# Tuning an antibody against a Moraxella ExbD/TolR protein

The target is an ExbD/TolR family protein from Moraxella atlantae.

Target sequence: MQISIDKNGQLFWDDTAITFAELDTRFAEQGRLAEPPTIQLCADQDSRYDTVAQVLATASQNQLTKIAFVNDL

Starting antibody Fv, with heavy chain (HC) and light chain (LC) each numbered sequentially: VH: EVQLVESGGGLVQPGGSLRLSCAASGFTFSSYAMHWVRQAPGKGLEWVARIDPDDGSTRYADSVKGRFTISADTSKNTAYLQMNSLRAEDTAVYYCAKNLLFEYWDFFDVWGQGTLVTVSS VL: DIQMTQSPSSLSASVGDRVTITCRASQDIYQYGLDSLAWYQQKPGKAPKLLIYWAFFLQSGVPSRFSGSGSGTDFTLTISSLQPEDFATYYCQQGKSSPWTFGQGTKVEIK

Predicted complex (target, then binder):
Amino acid sequence: MQISIDKNGQLFWDDTAITFAELDTRFAEQGRLAEPPTIQLCADQDSRYDTVAQVLATASQNQLTKIAFVNDL
Amino acid sequence: EVQLVESGGGLVQPGGSLRLSCAASGFTFSSYAMHWVRQAPGKGLEWVARIDPDDGSTRYADSVKGRFTISADTSKNTAYLQMNSLRAEDTAVYYCAKNLLFEYWDFFDVWGQGTLVTVSS
Amino acid sequence: DIQMTQSPSSLSASVGDRVTITCRASQDIYQYGLDSLAWYQQKPGKAPKLLIYWAFFLQSGVPSRFSGSGSGTDFTLTISSLQPEDFATYYCQQGKSSPWTFGQGTKVEIK
């Protein structure tokens, strides 16, 4: 799946806007899979440093530790 | 509860061998890289070795390359450090530590209590 | 190899003091939008405890009097009001590349 962060700090799961609370719930579901997926992270270059860190910390807390960084084209 | 427990330390003569174990519980073992970090008496911390339990890839500090081997048994949730050709300078407390994330940033969020290795004649 | 240099090597302080410890990397440890720097606390006879990672991000369960700042090569750990349980040795560590190196440590002692 792809997680996107726009310049205003809005989170997207693939193309759907989500909240941090929903992100945590969905990450927990994915972390319980037999083979947890790779997170594709696409963060706007102007996105807040602390927002990027919080997304990644939430992933790690839910045992999702395979991350691929994707540049927006 | 995430827990790491080291065992296998002891007194050994120079040139001898020892195998350390790190039993893990409370997390998905294959999701995180495992490390060994050592601390000589009264000294700072020195990273020793890393294994990714998923693909088996390894890294070693130059001071131990060719002498130490890190391995993992995912069926037992256990990492190992095989130490051969031991030297006096290998005398230290050996900690196992869990990586927070196994790629890009290696930070050690959970540590065992350590096991002492003394290399002395 | 990336060398990590801490300053000071030791300090004496009283309960309630603001304490600042610095760490310098021999090269940039910025990676994928975050600085690859962690801070650890270690008490005698105990394993190190992770306090802060990504230079500023507080590990769960760590009191808010601990904070981190800096970027690139120059980093700072601050204890805003030193408590009796904070007398320990503190280490910085770069998490960017093998070998994963630590600073030499800063011992914080009671005055």

All structures and binding effects here come from computation, not from measurement.

## The light-chain loops and HC 101

Is LC Gly33→Leu likely to make the antibody stickier toward the target? The glycine only grazes the target's Tyr49. Yes, likely stickier, and this candidate becomes the best design so far. Leu33 packs against target Val52, as does LC Leu34 now, and LC Trp54 gains a backbone hydrogen bond to Tyr49. Leucine probably covers a greasy patch that glycine leaves bare.

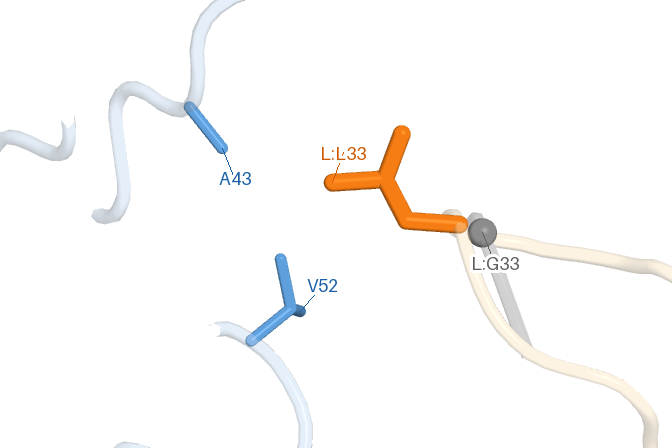
LC Gly33→Leu beside target Ala43 and Val52, with the old residue in gray, the new in orange and the target in blue. These views use one predicted model apiece and draw its polar contacts as dashes; the text counts only contacts that most of the models share.

Should HC Leu101→Tyr/LC Trp54→Pro go into the affinity-maturation round? Leu101 rests on target Ser60, while Trp54 bonds to Tyr49 and covers Ala53, Leu56 and Ala57. No; the pair seems to undermine predicted binding badly, and no reliable complex emerges. Losing tryptophan's broad face on the helix is a plausible cause, though the tyrosine may contribute.

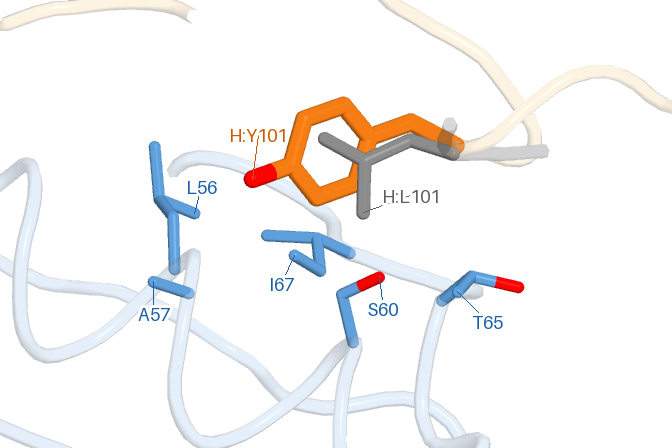
HC Leu101→Tyr near target Leu56, Ser60 and Thr65.

What does HC Leu101→Pro/LC Asp35→Glu do to binding? Leu101 touches target Ser60, and Asp35 packs on Tyr49 with both backbone and side-chain hydrogen bonds. The pair enhances predicted binding, and both mutations are carried forward. Pro101 adds target Thr65, while Glu35 keeps the packing and only the backbone bond. HC Phe102 gains Leu56 and Ser60 but gives up Lys66, and LC Trp54 and Phe56 each lose an alanine contact. Proline may steady the loop, but neither mutation is tested alone.

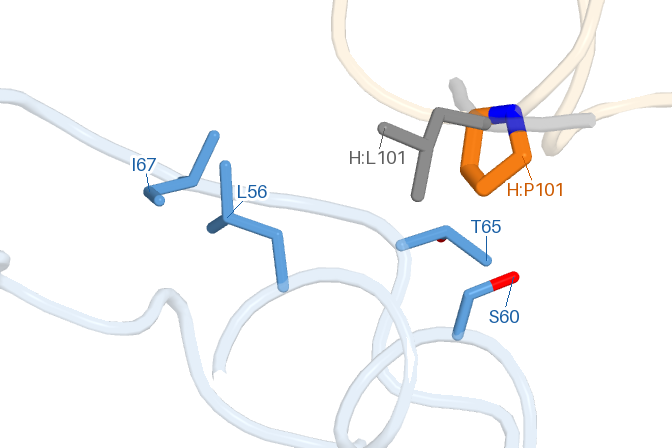
HC Leu101→Pro near target Ser60 and Thr65.

Is HC Tyr104→Ile/LC Tyr30→Ser/LC Leu33→Phe/LC Leu34→Gly likely to make the antibody stickier? Tyr104 hydrogen-bonds to the target's Ile67 backbone and packs on Ile67 and Phe69. Tyr30 skims Tyr49, Leu33 meets Ala43, Val52 and Phe69, and Leu34 meets Tyr49, Val52 and Ala53. No, likely far less sticky. The model cannot settle on a docking position, perhaps because three hydrophobic contact points change shape at once.

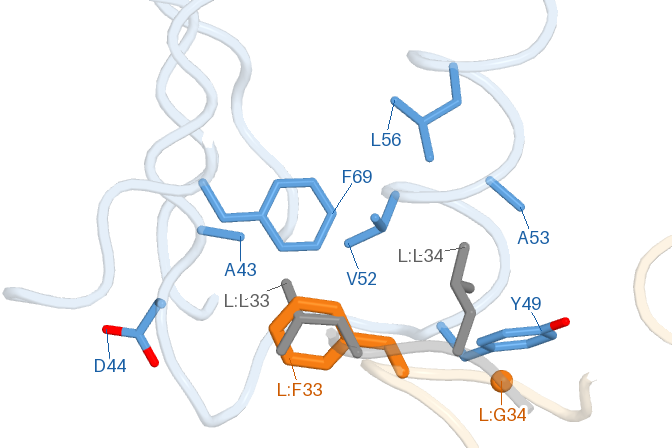
LC Leu33→Phe/LC Leu34→Gly around target Tyr49, Val52 and Phe69.

## The third heavy-chain loop

Should HC Leu100→Phe go into the maturation round? In the best design so far, this leucine has no stable contact with the target. No; predicted binding seems to suffer severely, and the placement becomes uncertain. Contacts offer no explanation, but a bulkier ring might distort the loop that carries Pro101 and Phe102.

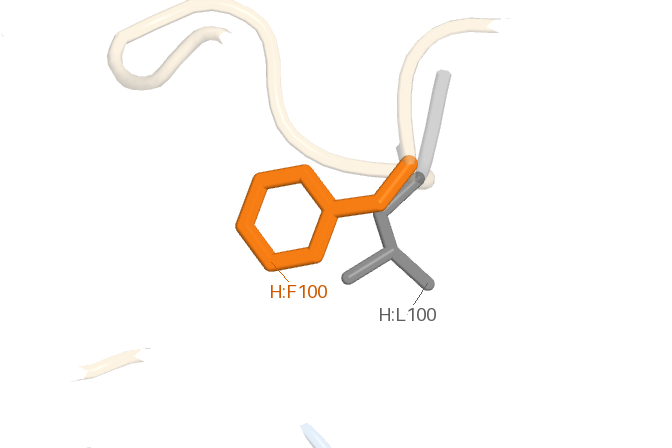
HC Leu100→Phe, with no target residue close enough to show.

What does HC Phe102→Leu/LC Tyr30→Leu do to binding? Phe102 lies across target Leu56, Ser60, Thr65 and Ile67, whereas Tyr30 just brushes Tyr49. The pair sharply impairs predicted binding and yields no dependable structure. Phe102 is the likelier culprit, since its flat ring bridges a helix and a strand in a way leucine may not match.

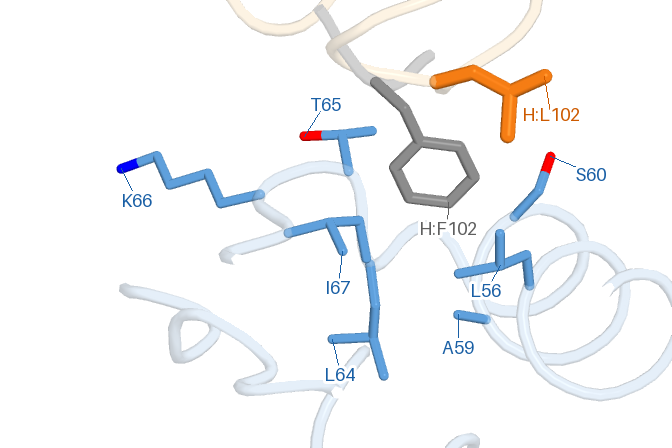
HC Phe102→Leu among target Leu56, Ser60, Thr65 and Ile67.

Is HC Asp106→Tyr likely to make the antibody stickier? The aspartate makes no lasting contact with the target. No, likely much less sticky. Tyrosine makes none either, and HC Ser31 slips off target Thr65. That seems too little to explain the drop, so Asp106 may help shape its own loop.

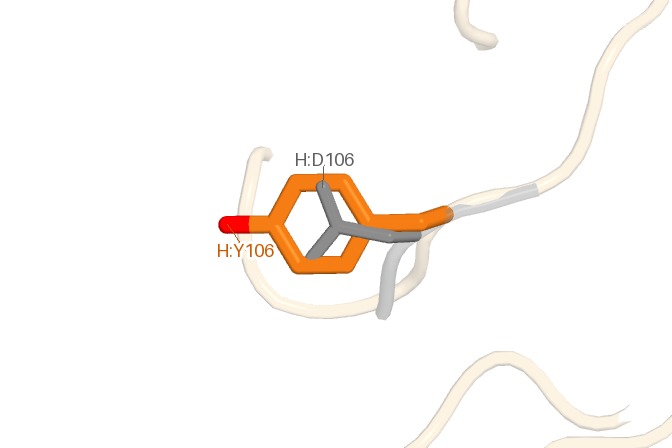
HC Asp106→Tyr, with no target residue near enough to draw.

## Around the target's helix and strand

Should HC Pro101→Leu/LC Leu34→Ile go into the maturation round? Pro101 sits against target Ser60 and Thr65, and Leu34 against Tyr49, Val52 and Ala53. No; the pair seems to weaken predicted binding greatly. Both positions keep their partners, Ile34 adds Leu56, and LC Trp54 regains Ala57. However, HC Phe102 loses Ser60 and LC Leu33 loses Phe69. The contacts hardly account for so large a fall; a looser heavy-chain loop or isoleucine's branching near the backbone could be responsible.

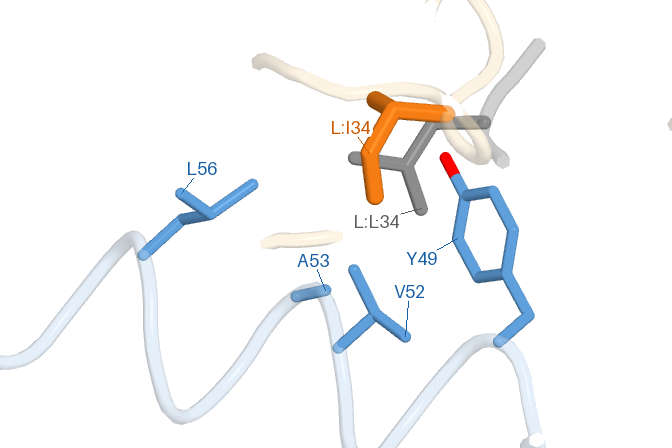
LC Leu34→Ile beside target Tyr49, Val52, Ala53 and Leu56.

What does HC Pro101→Ala/LC Leu33→Gly do to binding? The proline touches target Ser60 and Thr65, and the leucine Ala43, Val52 and Phe69. The pair impairs predicted binding. Ala101 retains only Ser60, Gly33 merely grazes Tyr49, and HC Ser31 loses Thr65. Shrinking both residues probably uncovers useful surface, consistent with the earlier gain from Leu33.

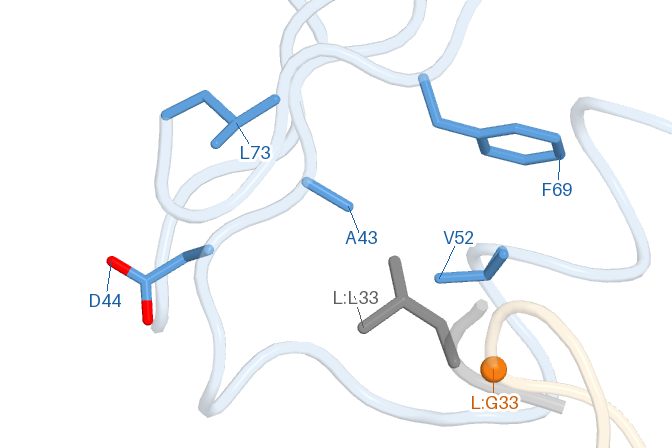
LC Leu33→Gly near target Ala43, Val52 and Phe69.

Is HC Tyr104→Val/LC Glu35→Phe likely to make the antibody stickier? Tyr104 bonds to the target's Ile67 backbone and covers Ile67 and Phe69, while Glu35 holds Tyr49. No, likely less sticky. Phe35 preserves the packing and backbone bond with Tyr49, but Val104 reaches only Phe69. HC Ser31 also loses Thr65, and LC Leu33 loses Phe69. Valine looks too short to span the strand.

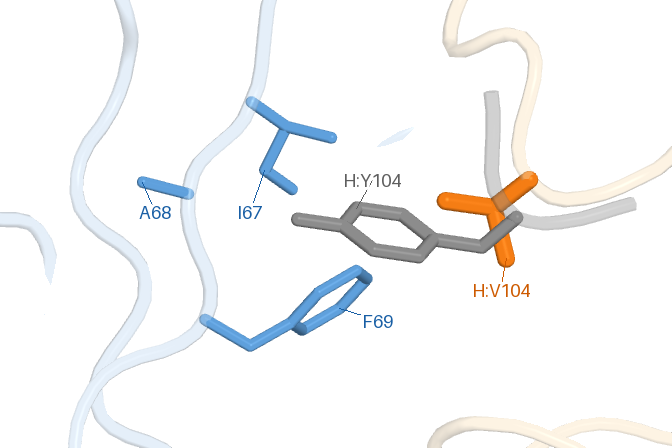
HC Tyr104→Val beside target Ile67, Ala68 and Phe69.

## The rim and the strand face

Should LC Gln31→Asp go into the maturation round? The glutamine does not consistently touch the target. It is optional; predicted binding seems about the same, and the mutation is not kept. Aspartate also stays clear, so its charge probably has little to act on.

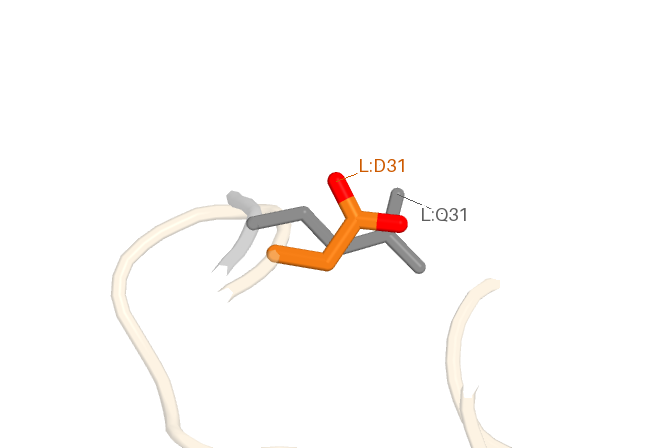
LC Gln31→Asp, with no target residue within drawing range.

What does HC Tyr104→Phe/LC Gln31→His/LC Phe56→Ala/LC Trp100→Tyr do to binding? Tyr104 has its hydrogen bond to target Ile67 and its packing on Ile67 and Phe69. Phe56 leans on Tyr49, and the other two have no regular partner. The set greatly enhances predicted binding and becomes the best design so far.

Phe104 keeps the packing without the hydrogen bond, and none of the three new LC residues holds a steady contact. HC Phe102 regains target Lys66, HC Trp105 trades Phe69 for Ile67, and LC Leu33 gains Asp44. The interface may be settling into a closer fit, though no single mutation can claim the credit. At HC 104, the ring appears to matter more than the hydroxyl.

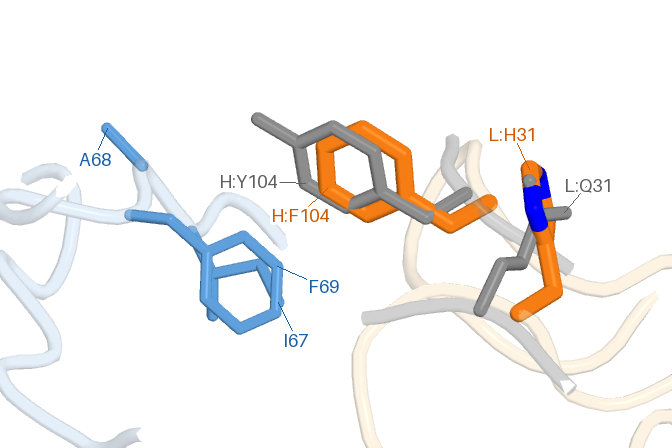
HC Tyr104→Phe/LC Gln31→His, with target Ile67, Ala68 and Phe69.

## Hydrophobic contacts across both chains

Is HC Phe102→His/LC Leu33→Phe/LC Leu34→Asn/LC Phe57→Gly likely to make the antibody stickier? Phe102 spans target Leu56, Ser60 and Thr65 through Ile67. Leu33 now nestles among Ala43, Asp44, Gln45, Val52, Phe69 and Leu73. Leu34 covers Tyr49, Val52 and Ala53, and Phe57 covers Ala53, Gln54 and Ala57. No, likely far less sticky, with no trustworthy arrangement of the complex. Polar groups at HC 102 and LC 34 probably suit these greasy surfaces poorly, and Phe33 may crowd its site.

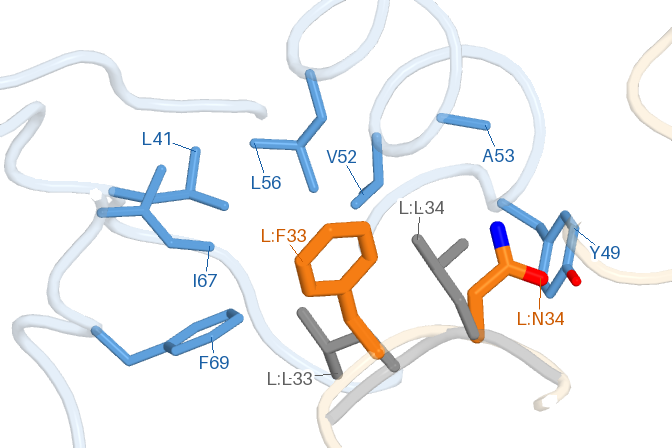
LC Leu33→Phe/LC Leu34→Asn, overlaid on the earlier design's pose near target Tyr49, Val52 and Phe69.

Should HC Phe29→Ile/HC Trp105→Phe/LC Leu33→Gly/LC Glu35→Asp go into the maturation round? Phe29 has no persistent target contact, Trp105 packs on target Leu56 and Ile67, Leu33 fills its site by Val52, and Glu35 holds Tyr49. No; predicted binding seems to fall steeply, and the docking is unresolved. Removing Leu33 while shrinking Trp105 probably strips away too much hydrophobic surface, although the other mutations may add to the damage.

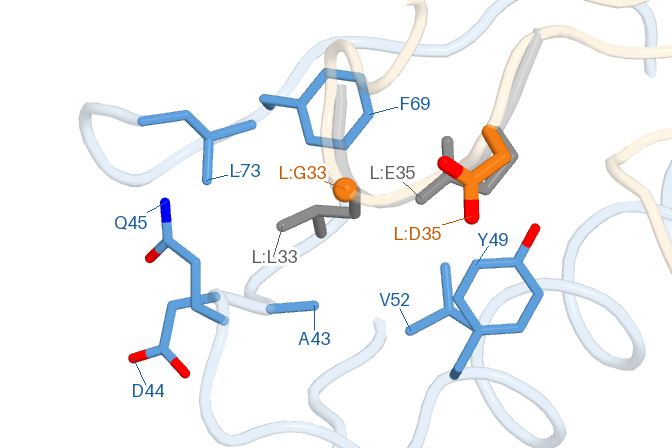
LC Leu33→Gly/LC Glu35→Asp, overlaid on the earlier design's pose near target Ala43, Tyr49 and Val52.

What does LC Phe57→Leu do to binding? The ring lies along target Ala53, Gln54 and Ala57. The mutation leaves predicted binding essentially unchanged, and Phe57 stays. Leucine touches only Ala53, suggesting that the other two contacts add little.

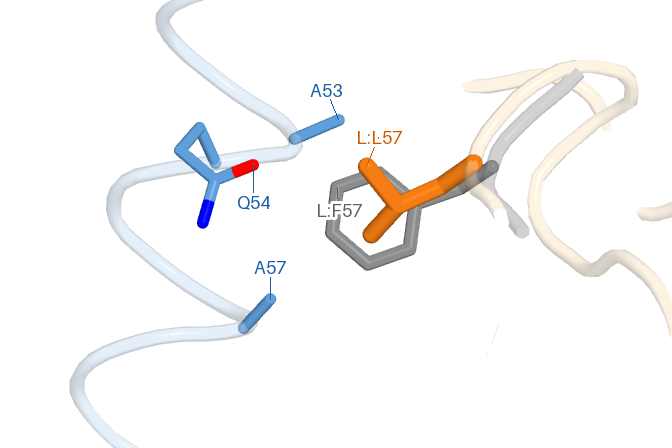
LC Phe57→Leu beside target Ala53, Gln54 and Ala57.

Is HC Phe104→Pro/LC Glu35→Asp likely to make the antibody stickier? Phe104 covers target Ile67 and Phe69, and Glu35 packs on Tyr49 and makes a backbone bond with it. No, likely much less sticky, and no convincing complex forms in the model. Earlier designs dock with Asp35, so suspicion falls on proline, which removes the aromatic ring and constrains the backbone.

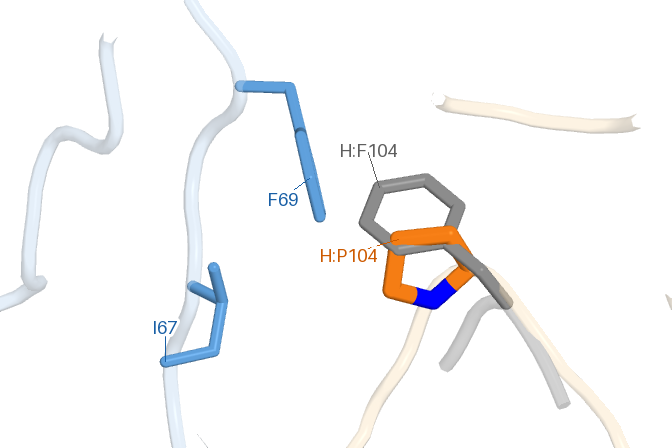
HC Phe104→Pro beside target Ile67 and Phe69.

Should HC Pro101→Lys/HC Phe102→Trp go into the maturation round? Both residues touch target Ser60 and Thr65, and Phe102 also reaches Leu56, Lys66 and Ile67. No; the pair seems to undermine predicted binding heavily, leaving the orientation in doubt. Tryptophan may be too large for the space, while lysine brings charge and flexibility to a compact contact.

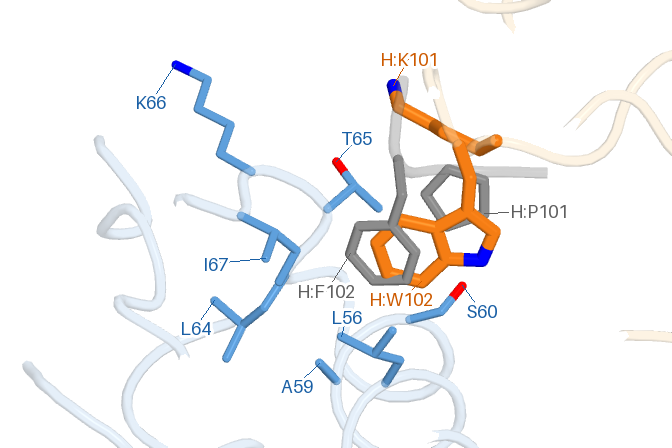
HC Pro101→Lys/HC Phe102→Trp near target Leu56, Ser60, Thr65 and Ile67.

What does HC Phe102→Tyr/LC Leu34→Asp do to binding? Phe102 sits between the target's Leu56 and Ile67, and Leu34 rests on Tyr49, Val52 and Ala53. The pair strongly impairs predicted binding, with no credible bound structure. Burying a carboxylate against nonpolar residues is probably costly, and tyrosine's hydroxyl may lack room or a partner.

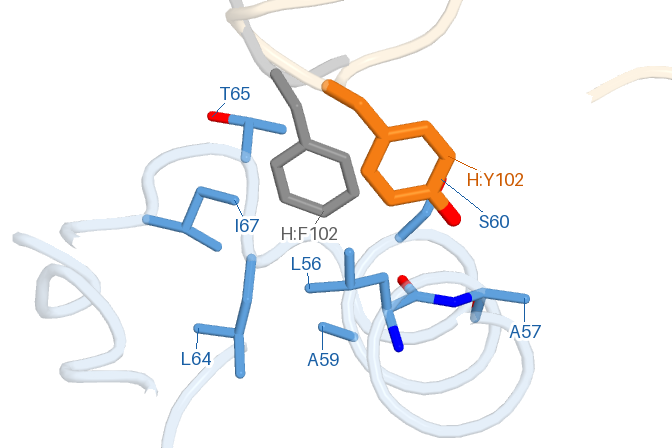
HC Phe102→Tyr, overlaid on the earlier design's pose among target Leu56, Ser60, Thr65 and Ile67.

## The whole interface

The best design overall carries HC Leu101→Pro/Tyr104→Phe and LC Gln31→His/Gly33→Leu/Asp35→Glu/Phe56→Ala/Trp100→Tyr. It is predicted to bind far better than the starting antibody, with a confidently modelled interface.

Its sequence: VH: EVQLVESGGGLVQPGGSLRLSCAASGFTFSSYAMHWVRQAPGKGLEWVARIDPDDGSTRYADSVKGRFTISADTSKNTAYLQMNSLRAEDTAVYYCAKNLPFEFWDFFDVWGQGTLVTVSS VL: DIQMTQSPSSLSASVGDRVTITCRASQDIYHYLLESLAWYQQKPGKAPKLLIYWAAFLQSGVPSRFSGSGSGTDFTLTISSLQPEDFATYYCQQGKSSPYTFGQGTKVEIK

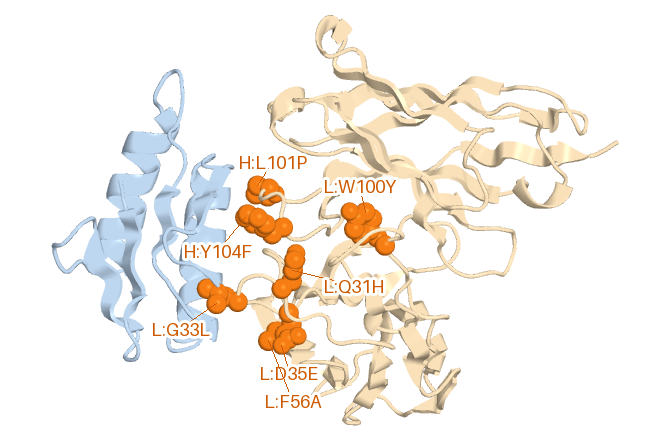
The final complex, with the target in pale blue, the antibody in pale orange and the mutated side chains as orange spheres.

For this target, the predictions favor hydrophobic coverage of the helix from Tyr49 to Ser60 and the strand around Ile67 and Phe69. On the light chain, that means leucines at 33 and 34 around target Val52, with Leu33 the only mutation shown to help by itself. LC Trp54 covers the helix, and both it and LC Glu35 make backbone hydrogen bonds with Tyr49.

On the heavy chain, the predictions favor a compact proline at 101, phenylalanine at 102 between helix and strand, an aromatic ring at 104 over Ile67 and Phe69, and tryptophan at 105 against Leu56 and Ile67. HC Ser31 and Tyr32 rest on target Thr65, and HC Asp54 forms a salt bridge with Lys66. The rim is more forgiving, accepting aspartate at LC 31 and leucine at LC 57.

The predictions argue against polar or tiny residues at LC 34, losing the ring at HC 104, and replacing HC Phe102 even with another aromatic, although these changes always came with others. They also discourage aromatic replacements for HC Leu100 and Asp106, each very costly alone even though neither residue steadily touches the target.